The starting design is a 64-residue minibinder directed at a GlcNAc-PI de-N-acetylase from Actinomycetes. Its loops and strands rest on two helical regions of the target and the loops beside them. Every structure and binding effect described here is a computational prediction, not a measurement.

Target sequence: MPIDPPADPGGRVVVLSAHPDDEVLAVGGWLSEQTHREVVFVTATDGEASHPGSPTITPDELRARRPGELLAALRCLGFEQPDVRRLRLPDGGLDAARDELRRLVEPVLRDASLVLAPFAHDGHPDHDALGQVVAEVCPPTAVLWQMPIWTWAWTVPADQEWMASVRRLECTSRGRHRKRQAMAAFGTQVRALSPHPADTAVVDEALQRHASLAPEAVVA

Starting design: MKKFTDRLFRVTTKDGKIYYVTSTFAINSDNILYFLVYDEDGKEYLGEVELKKSDIKSIELIKE

The two are predicted to dock like this:
């Protein structure tokens, strides 16, 4: 039997990501068809630790550039003036900052109808921490969708209990095209910055291929 | 570093077909898995396949 689509109540959407690109990689195709809604994008970090040991780019330079890459990507999806809120917590430090995460996230969710957050067991410490905090504070009147990102890379392809809760998102071929264009806006993430091993593409060709071709899905 | 295609699996179907896939998969429905297919060494991308869970004999990790 096919998986029924997730419950979507309509109304105001809040999308929470640990790093600026996670939401586009996970659900960019679906997002491109939500431009008629009020959508608030929250990034917990600026993704400034994406190139550890890089001789080419510093965390301060990444902090300066990555928010602009996200804005450009969201415009490719059709959000003319996206509402993006940066929590400016340390990249790689969300687990240690759960109390502050809770304090900053809870007010943003108060009037949400639909909340998207990282899957609580995604397998990345920042994603796990944010996903778990959102699940704790999400209002009972809101619907929560959890976005697997690293789960697709690290999980054995069968016999996972959480897979029974997976719901497929629909998007048009136009939406998939816009997603591919949006992914290209993450210039620091989708290309190698130099031949140095610390400068390889973080969103490499294989991840780009997966994000472009695979059906989008959430745990709901 | 952190690559989506660091692991390679061999999927064997009940009718004897063999596919080499990374862990980068998706669920198209609760009974259908969507895979990106590679050559036996995991180096060349060959295309995609959708397989019913009921048609799969085994999924074996062959490279980490």

Binder Phe4 packs against target Trp150, Ala153 and Leu207, and binder Phe25 against Trp152, Thr155, Pro157 and Met163. On a binder strand, Tyr34, Leu36 and Tyr38 together meet the target's Arg209, His210 and Leu213. Substitutions always refer to the binder.

## Step 1: Thr5→Ser + Phe25→His

Judged against the starting design, this variant's predicted hold on the target is much firmer. Thr5 only packs on target Ala206, whereas Ser5 hydrogen-bonds to Asp204 through both backbone and side chain. His25 keeps Phe25's contact with target Trp152 but turns toward Ala214 and Pro215, hydrogen-bonding to His210 and the Pro215 backbone. A ring that can both pack and hydrogen-bond plausibly suits this partly polar site, although the two contributions cannot be separated. The variant becomes the current lead.

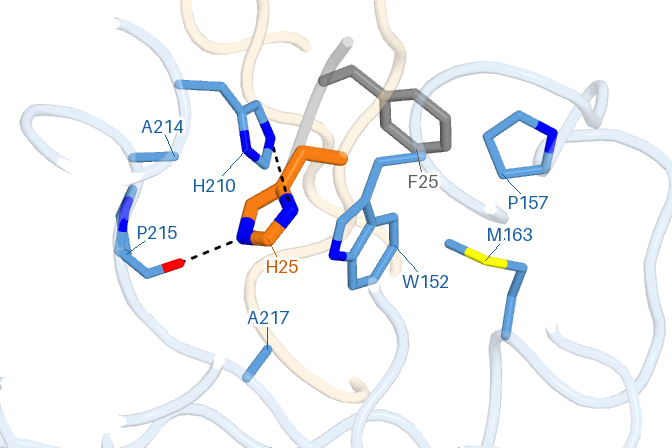
Phe25→His near Trp152, His210 and Pro215, with the old side chain gray, the new one orange and target residues blue. Only one of the repeated predictions is pictured each time, with dashes for its possible hydrogen bonds; the discussion ignores those that don't recur across predictions.

## Step 2: Phe9→Leu + Ala26→Asp

With this pair in place, predicted binding is much weaker than for the current lead. Strand residue Phe9 packs on target Ala153, while Leu9 only grazes Val156. Loop residue Ala26 lies against target Trp152, Met163 and Val166, of which Asp26 retains just Met163. A smaller side chain at 9 and a charge in a nonpolar patch could each be costly. Neither is kept.

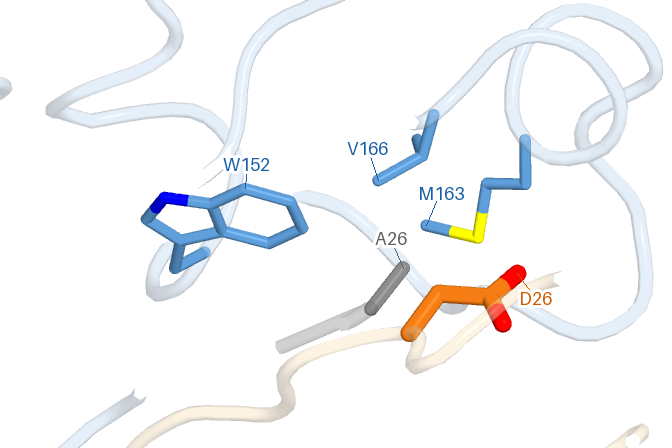
Ala26→Asp beside target Trp152, Met163 and Val166.

## Step 3: Ser5→Lys

If this substitution is made, predicted binding drops sharply. Ser5's hydrogen bonds to target Asp204 vanish, and Lys5 finds no lasting partner despite the opposite charge nearby. The site appears to prefer a short hydrogen-bonding group to a long cation, and Ser5 stays.

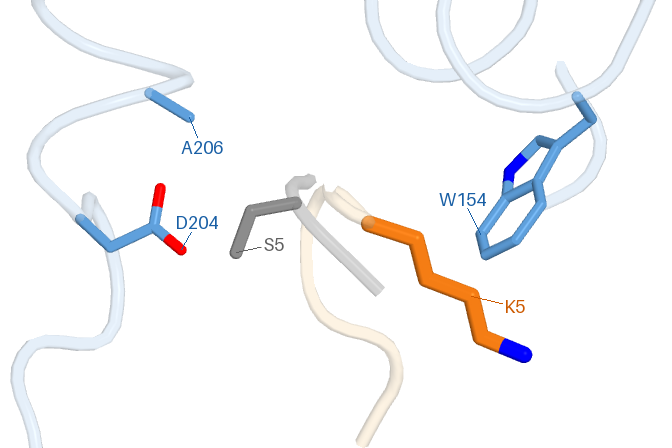
Ser5→Lys near target Asp204 and Ala206.

## Step 4: Glu50→Val

Under this variant, interaction with the target is predicted to be disfavoured. Strand residue Glu50 only brushes target Met1, and Val50 makes no persistent contact. So small a change in contacts does not explain the decline. Glu50 is retained.

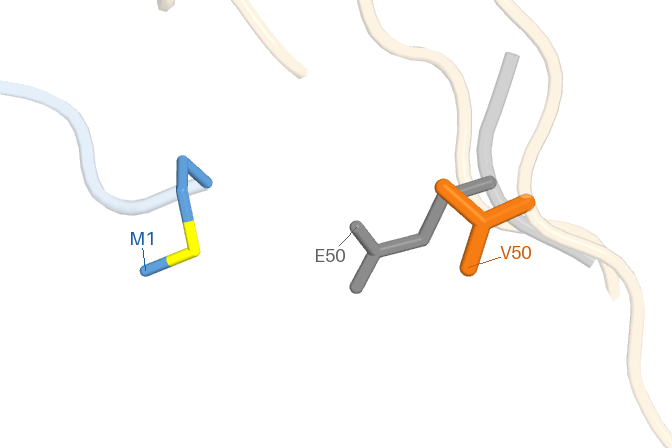
Glu50→Val near target Met1.

## Step 5: Ile27→Leu + Glu50→Gly

Compared with the current lead, this variant's predicted hold is far looser. Loop residue Ile27 packs on target Pro215 in the lead, but the variant cannot be placed reliably, so its contacts are unknown. Glycine may destabilise the strand, or leucine may fit less well. Both are discarded.

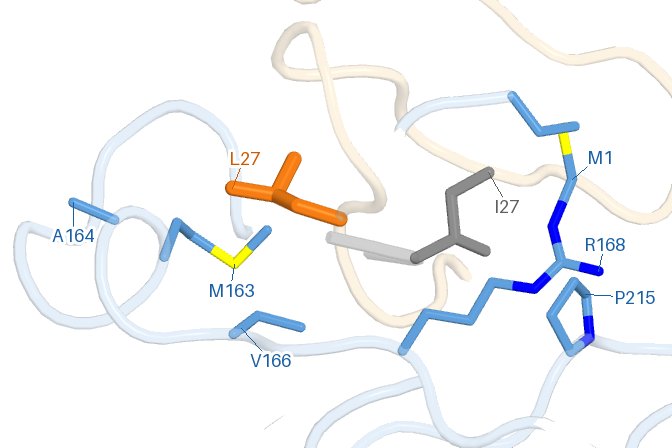
Ile27→Leu, overlaid on the earlier design's pose, near target Val166, Arg168 and Pro215.

## Step 6: Tyr38→Met

With Met38 in place, predicted binding is much weaker. Tyr38 hydrogen-bonds to target Arg209, and methionine has no hydroxyl to do the same. No dependable binding mode emerges, suggesting that the bond or the ring helps position this strand. Tyr38 stays.

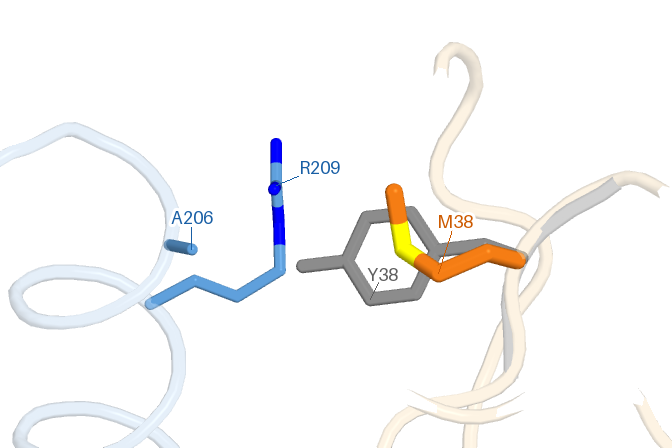
Tyr38→Met, overlaid on the earlier design's pose, beside target Ala206 and Arg209.

## Step 7: Leu36→Ala

Making this substitution lowers predicted binding greatly. Leu36 reaches from its strand to Arg209, His210 and Leu213 on a target helix, while Ala36 keeps steady contact with none of them. The methyl group is probably too short to fill the gap, and the lead is unchanged.

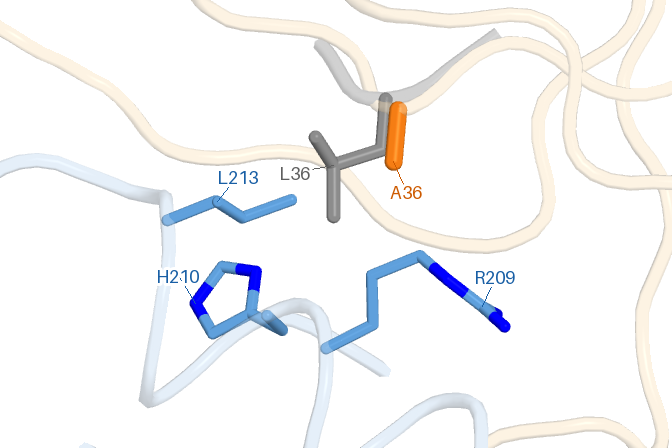
Leu36→Ala facing target Arg209, His210 and Leu213.

## Step 8: Tyr38→Phe + Glu50→Ile

Under this pair, the modelled interaction is strongly disfavoured, and the binder's placement is uncertain. Phe38 preserves the ring but lacks the hydroxyl that bonds to target Arg209. That fits a role for the hydrogen bond, but Ile50 also removes the glutamate near target Met1 and could account for the loss. Neither is carried forward.

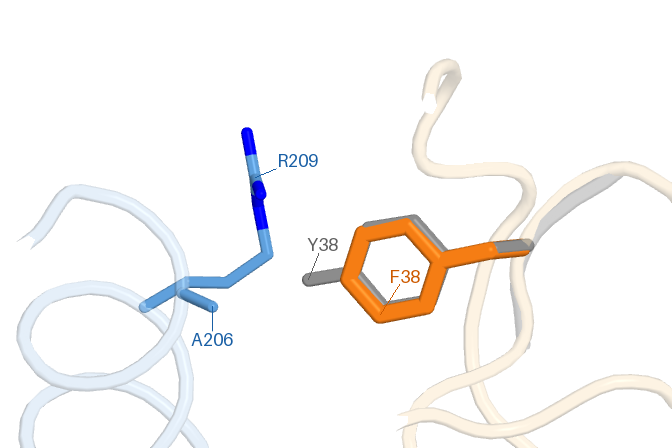
Tyr38→Phe, overlaid on the earlier design's pose, beside target Ala206 and Arg209.

## Step 9: Arg7→Asn + Phe9→Trp

Set against the current lead, this variant's predicted hold is firmer. Arg7 packs on target Trp154 and bonds to its backbone, whereas the shorter Asn7 bonds to the Ala153 backbone. Trp9 exchanges Phe9's packing on Ala153 for a hydrogen bond to that backbone and spreads over Trp154, Thr155 and Val156. Binder Leu33 also gains contact with target Ala158 and Met163. The larger ring may cover this surface better, though neither substitution is tested alone. Both enter the lead.

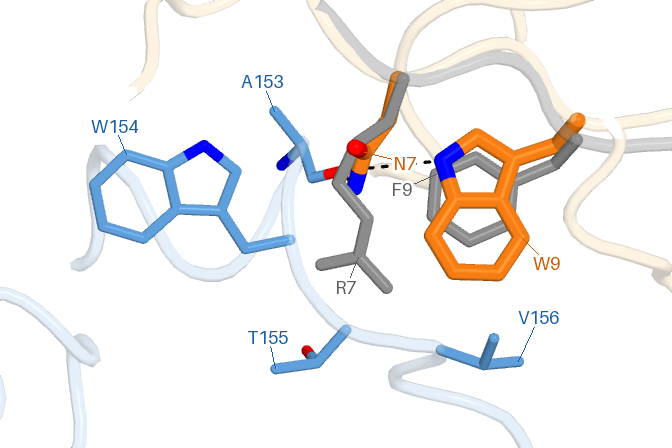
Arg7→Asn + Phe9→Trp along target Ala153, Trp154, Thr155 and Val156.

## Step 10: Glu50→Phe

With Phe50 in place, predicted binding is much weaker than for the current lead, and no reliable arrangement is found. Glu50's faint contact with target Met1 again offers little explanation. Every replacement so far removes its charge, which may matter indirectly. The glutamate stays.

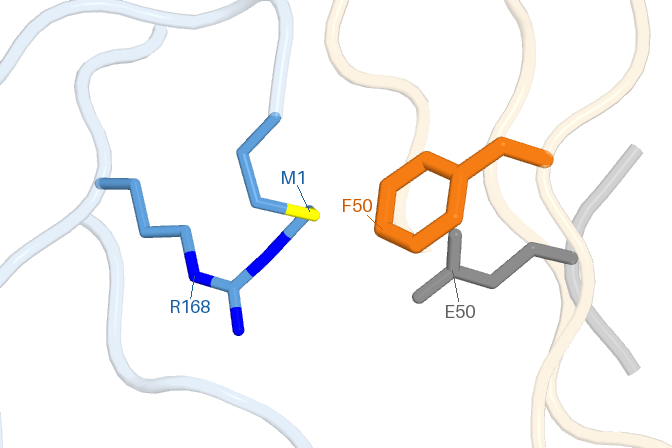
Glu50→Phe near target Met1 and Arg168.

## Step 11: Asn7→Gln + Leu33→His

If both are introduced, predicted binding falls steeply. The longer Gln7 loses Asn7's bond to the target Ala153 backbone, and the more polar His33 leaves Ala158 and Met163 for Pro157. Binder Ser5 and Trp9 also lose their hydrogen bonds, which new contacts around target Pro157 and Asp159 apparently do not offset. The pair is set aside.

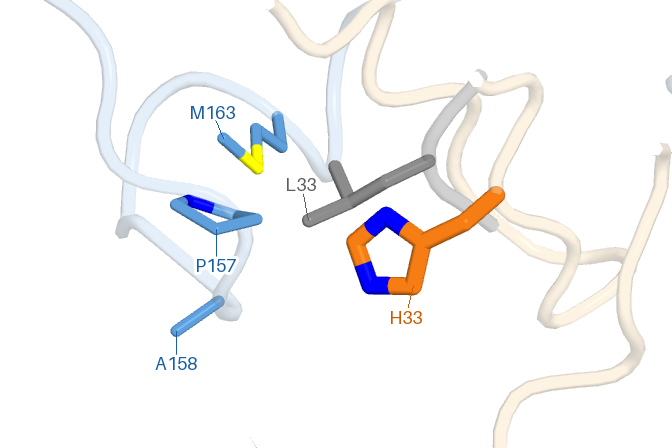
Leu33→His near target Pro157, Ala158 and Met163.

## Step 12: Phe4→Met + Glu50→Leu

For this variant, interaction is predicted to be strongly disfavoured, with no trustworthy placement. In the lead, Phe4 nestles among target Trp150, Trp152, Ala153, Ala206, Leu207 and His210. Flexible methionine may fill this largely hydrophobic pocket less well than a ring, but replacing Glu50 is costly even alone. Both are dropped.

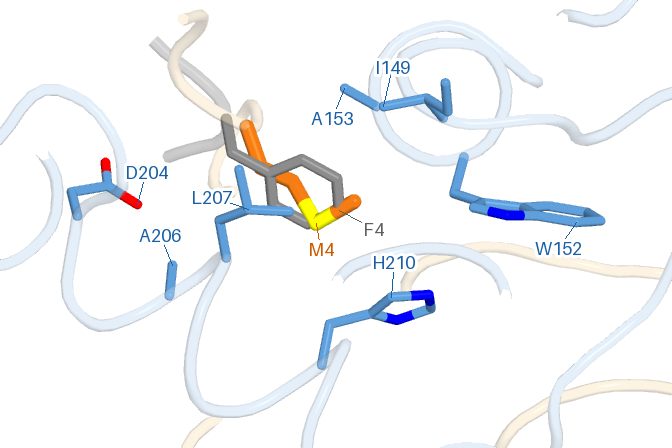
Phe4→Met among target Trp152, Ala153, Leu207 and His210.

## Step 13: Asp30→Ala

Relative to the current lead, this variant's predicted hold is far looser. Asp30 only skims target Pro2, and Ala30 has no stable contact, yet binder Ser5 and Trp9 lose their hydrogen bonds to Asp204 and Ala153. The local contacts do not explain this, though the aspartate may help shape its loop. Asp30 is retained.

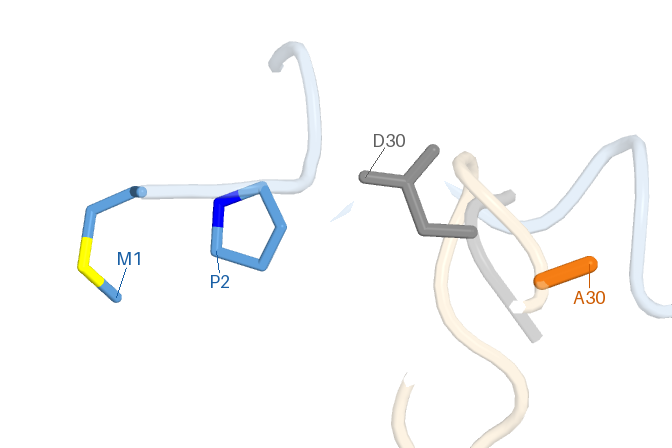
Asp30→Ala near target Met1 and Pro2.

## Step 14: Ser23→Arg + Tyr45→Gln

With these in place, predicted binding is much weaker, and the complex is too uncertain to assign contacts. The small Ser23 sits against target Trp152 and Ala153, where arginine may lack room. Gln45 removes the ring that packs on target Arg209. Either could be responsible, and neither is kept.

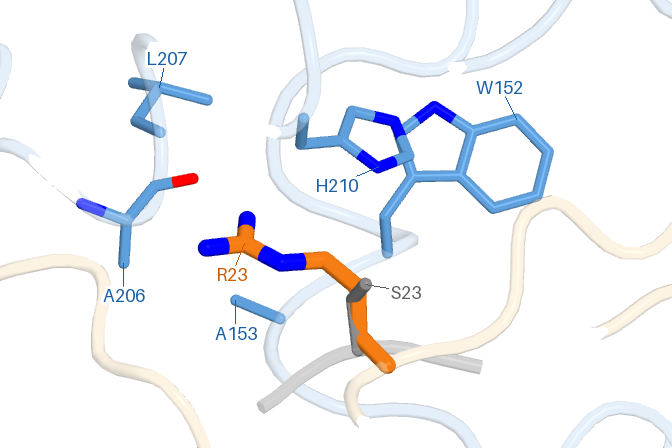
Ser23→Arg near target Trp152, Ala153 and His210.

## Step 15: Lys2→Val + Tyr45→Asn

Introducing this pair sends predicted binding down sharply, without a credible binding mode. Lys2 lies against target Trp154 and Tyr45 against target Arg209. Both pair a cation with an aromatic ring, a generally favourable arrangement that neither replacement can reproduce. The lead stands.

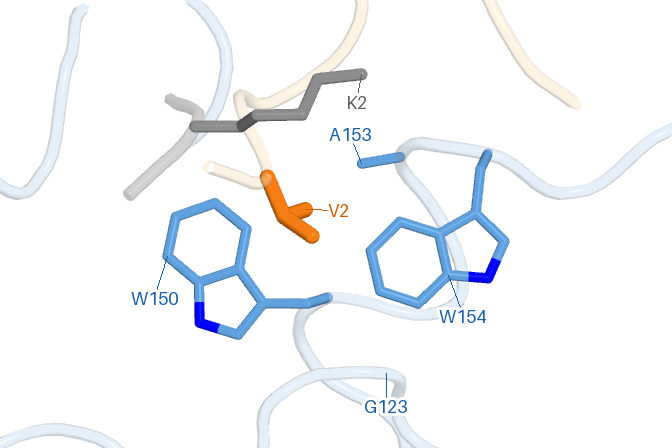
Lys2→Val near target Trp150 and Trp154.

## Step 16: Met1→Arg + Phe4→Arg

Under this variant, the modelled interaction is heavily disfavoured, and the binder has no well-defined position. In the lead, Met1 packs on target His124, Trp150 and Trp154, next to Phe4's pocket. Charged side chains probably suit these largely nonpolar surroundings poorly. Both are rejected.

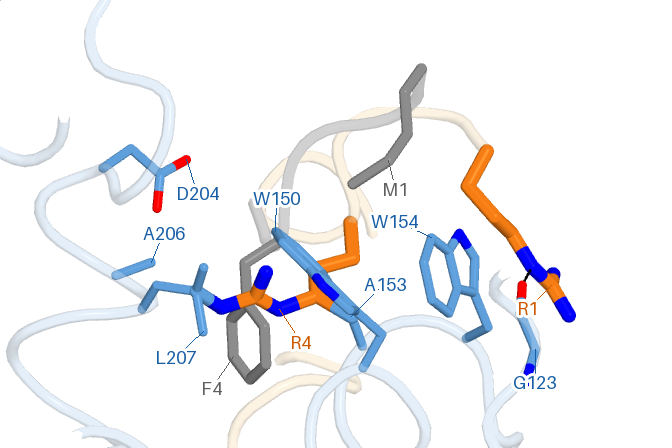
Met1→Arg + Phe4→Arg near target Trp150, Trp154 and Leu207.

## Step 17: Thr24→Trp

Judged against the current lead, this variant's predicted hold is firmer. Thr24 packs on target Pro157 and hydrogen-bonds to the backbones of Trp152 and Thr155. Trp24 keeps the main-chain bond with Trp152, adds a side-chain bond to that backbone, and bonds to Thr155. Its indole lies against Trp152, Pro157, Ala158, Gln160, Trp162 and Met163, apparently filling space that threonine leaves empty. Binder Ser23 gains a bond to target His210, while Trp9 loses its bond to Ala153. Trp24 is carried forward.

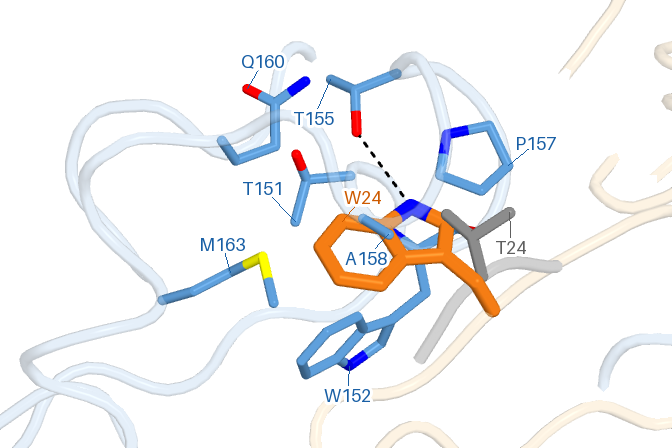
Thr24→Trp among target Trp152, Thr155, Pro157, Gln160 and Met163.

## The final design and the target's preferences

The best design overall carries Thr5→Ser + Arg7→Asn + Phe9→Trp + Thr24→Trp + Phe25→His. It is predicted to bind far better than the starting design, with a confidently modelled interface.

Final design: MKKFSDNLWRVTTKDGKIYYVTSWHAINSDNILYFLVYDEDGKEYLGEVELKKSDIKSIELIKE

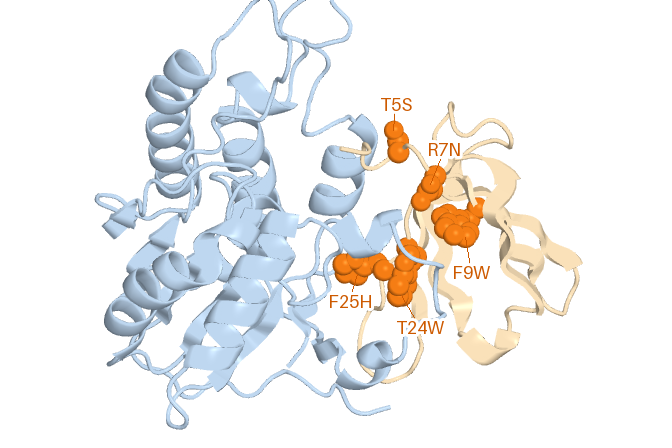
The final complex, with the target pale blue, the binder pale orange and side chains that differ from the start as orange spheres.

The predictions favour aromatic side chains around the target's tryptophan-rich stretch: binder Phe4 in the pocket by Trp150 and Leu207, Trp9 along Thr155 to Pro157, and Trp24 between Trp152 and Met163. They favour compact polar partners alongside: Ser5 for target Asp204, Asn7 for the Ala153 backbone and His25 for His210. The target surface from Arg209 to Leu213 appears to want leucine's bulk at binder position 36 and a hydrogen-bonding tyrosine at 38. Single substitutions directly support Ser5, Trp24, Leu36 and Tyr38, while the other preferences rest on paired changes.

The predictions argue against lysine at binder position 5 and, less certainly, against charge at 1, 4, 23 or 26 and the loss of the ring at 45. They also favour leaving Asp30 and Glu50 alone, although both lie at the very edge of the interface.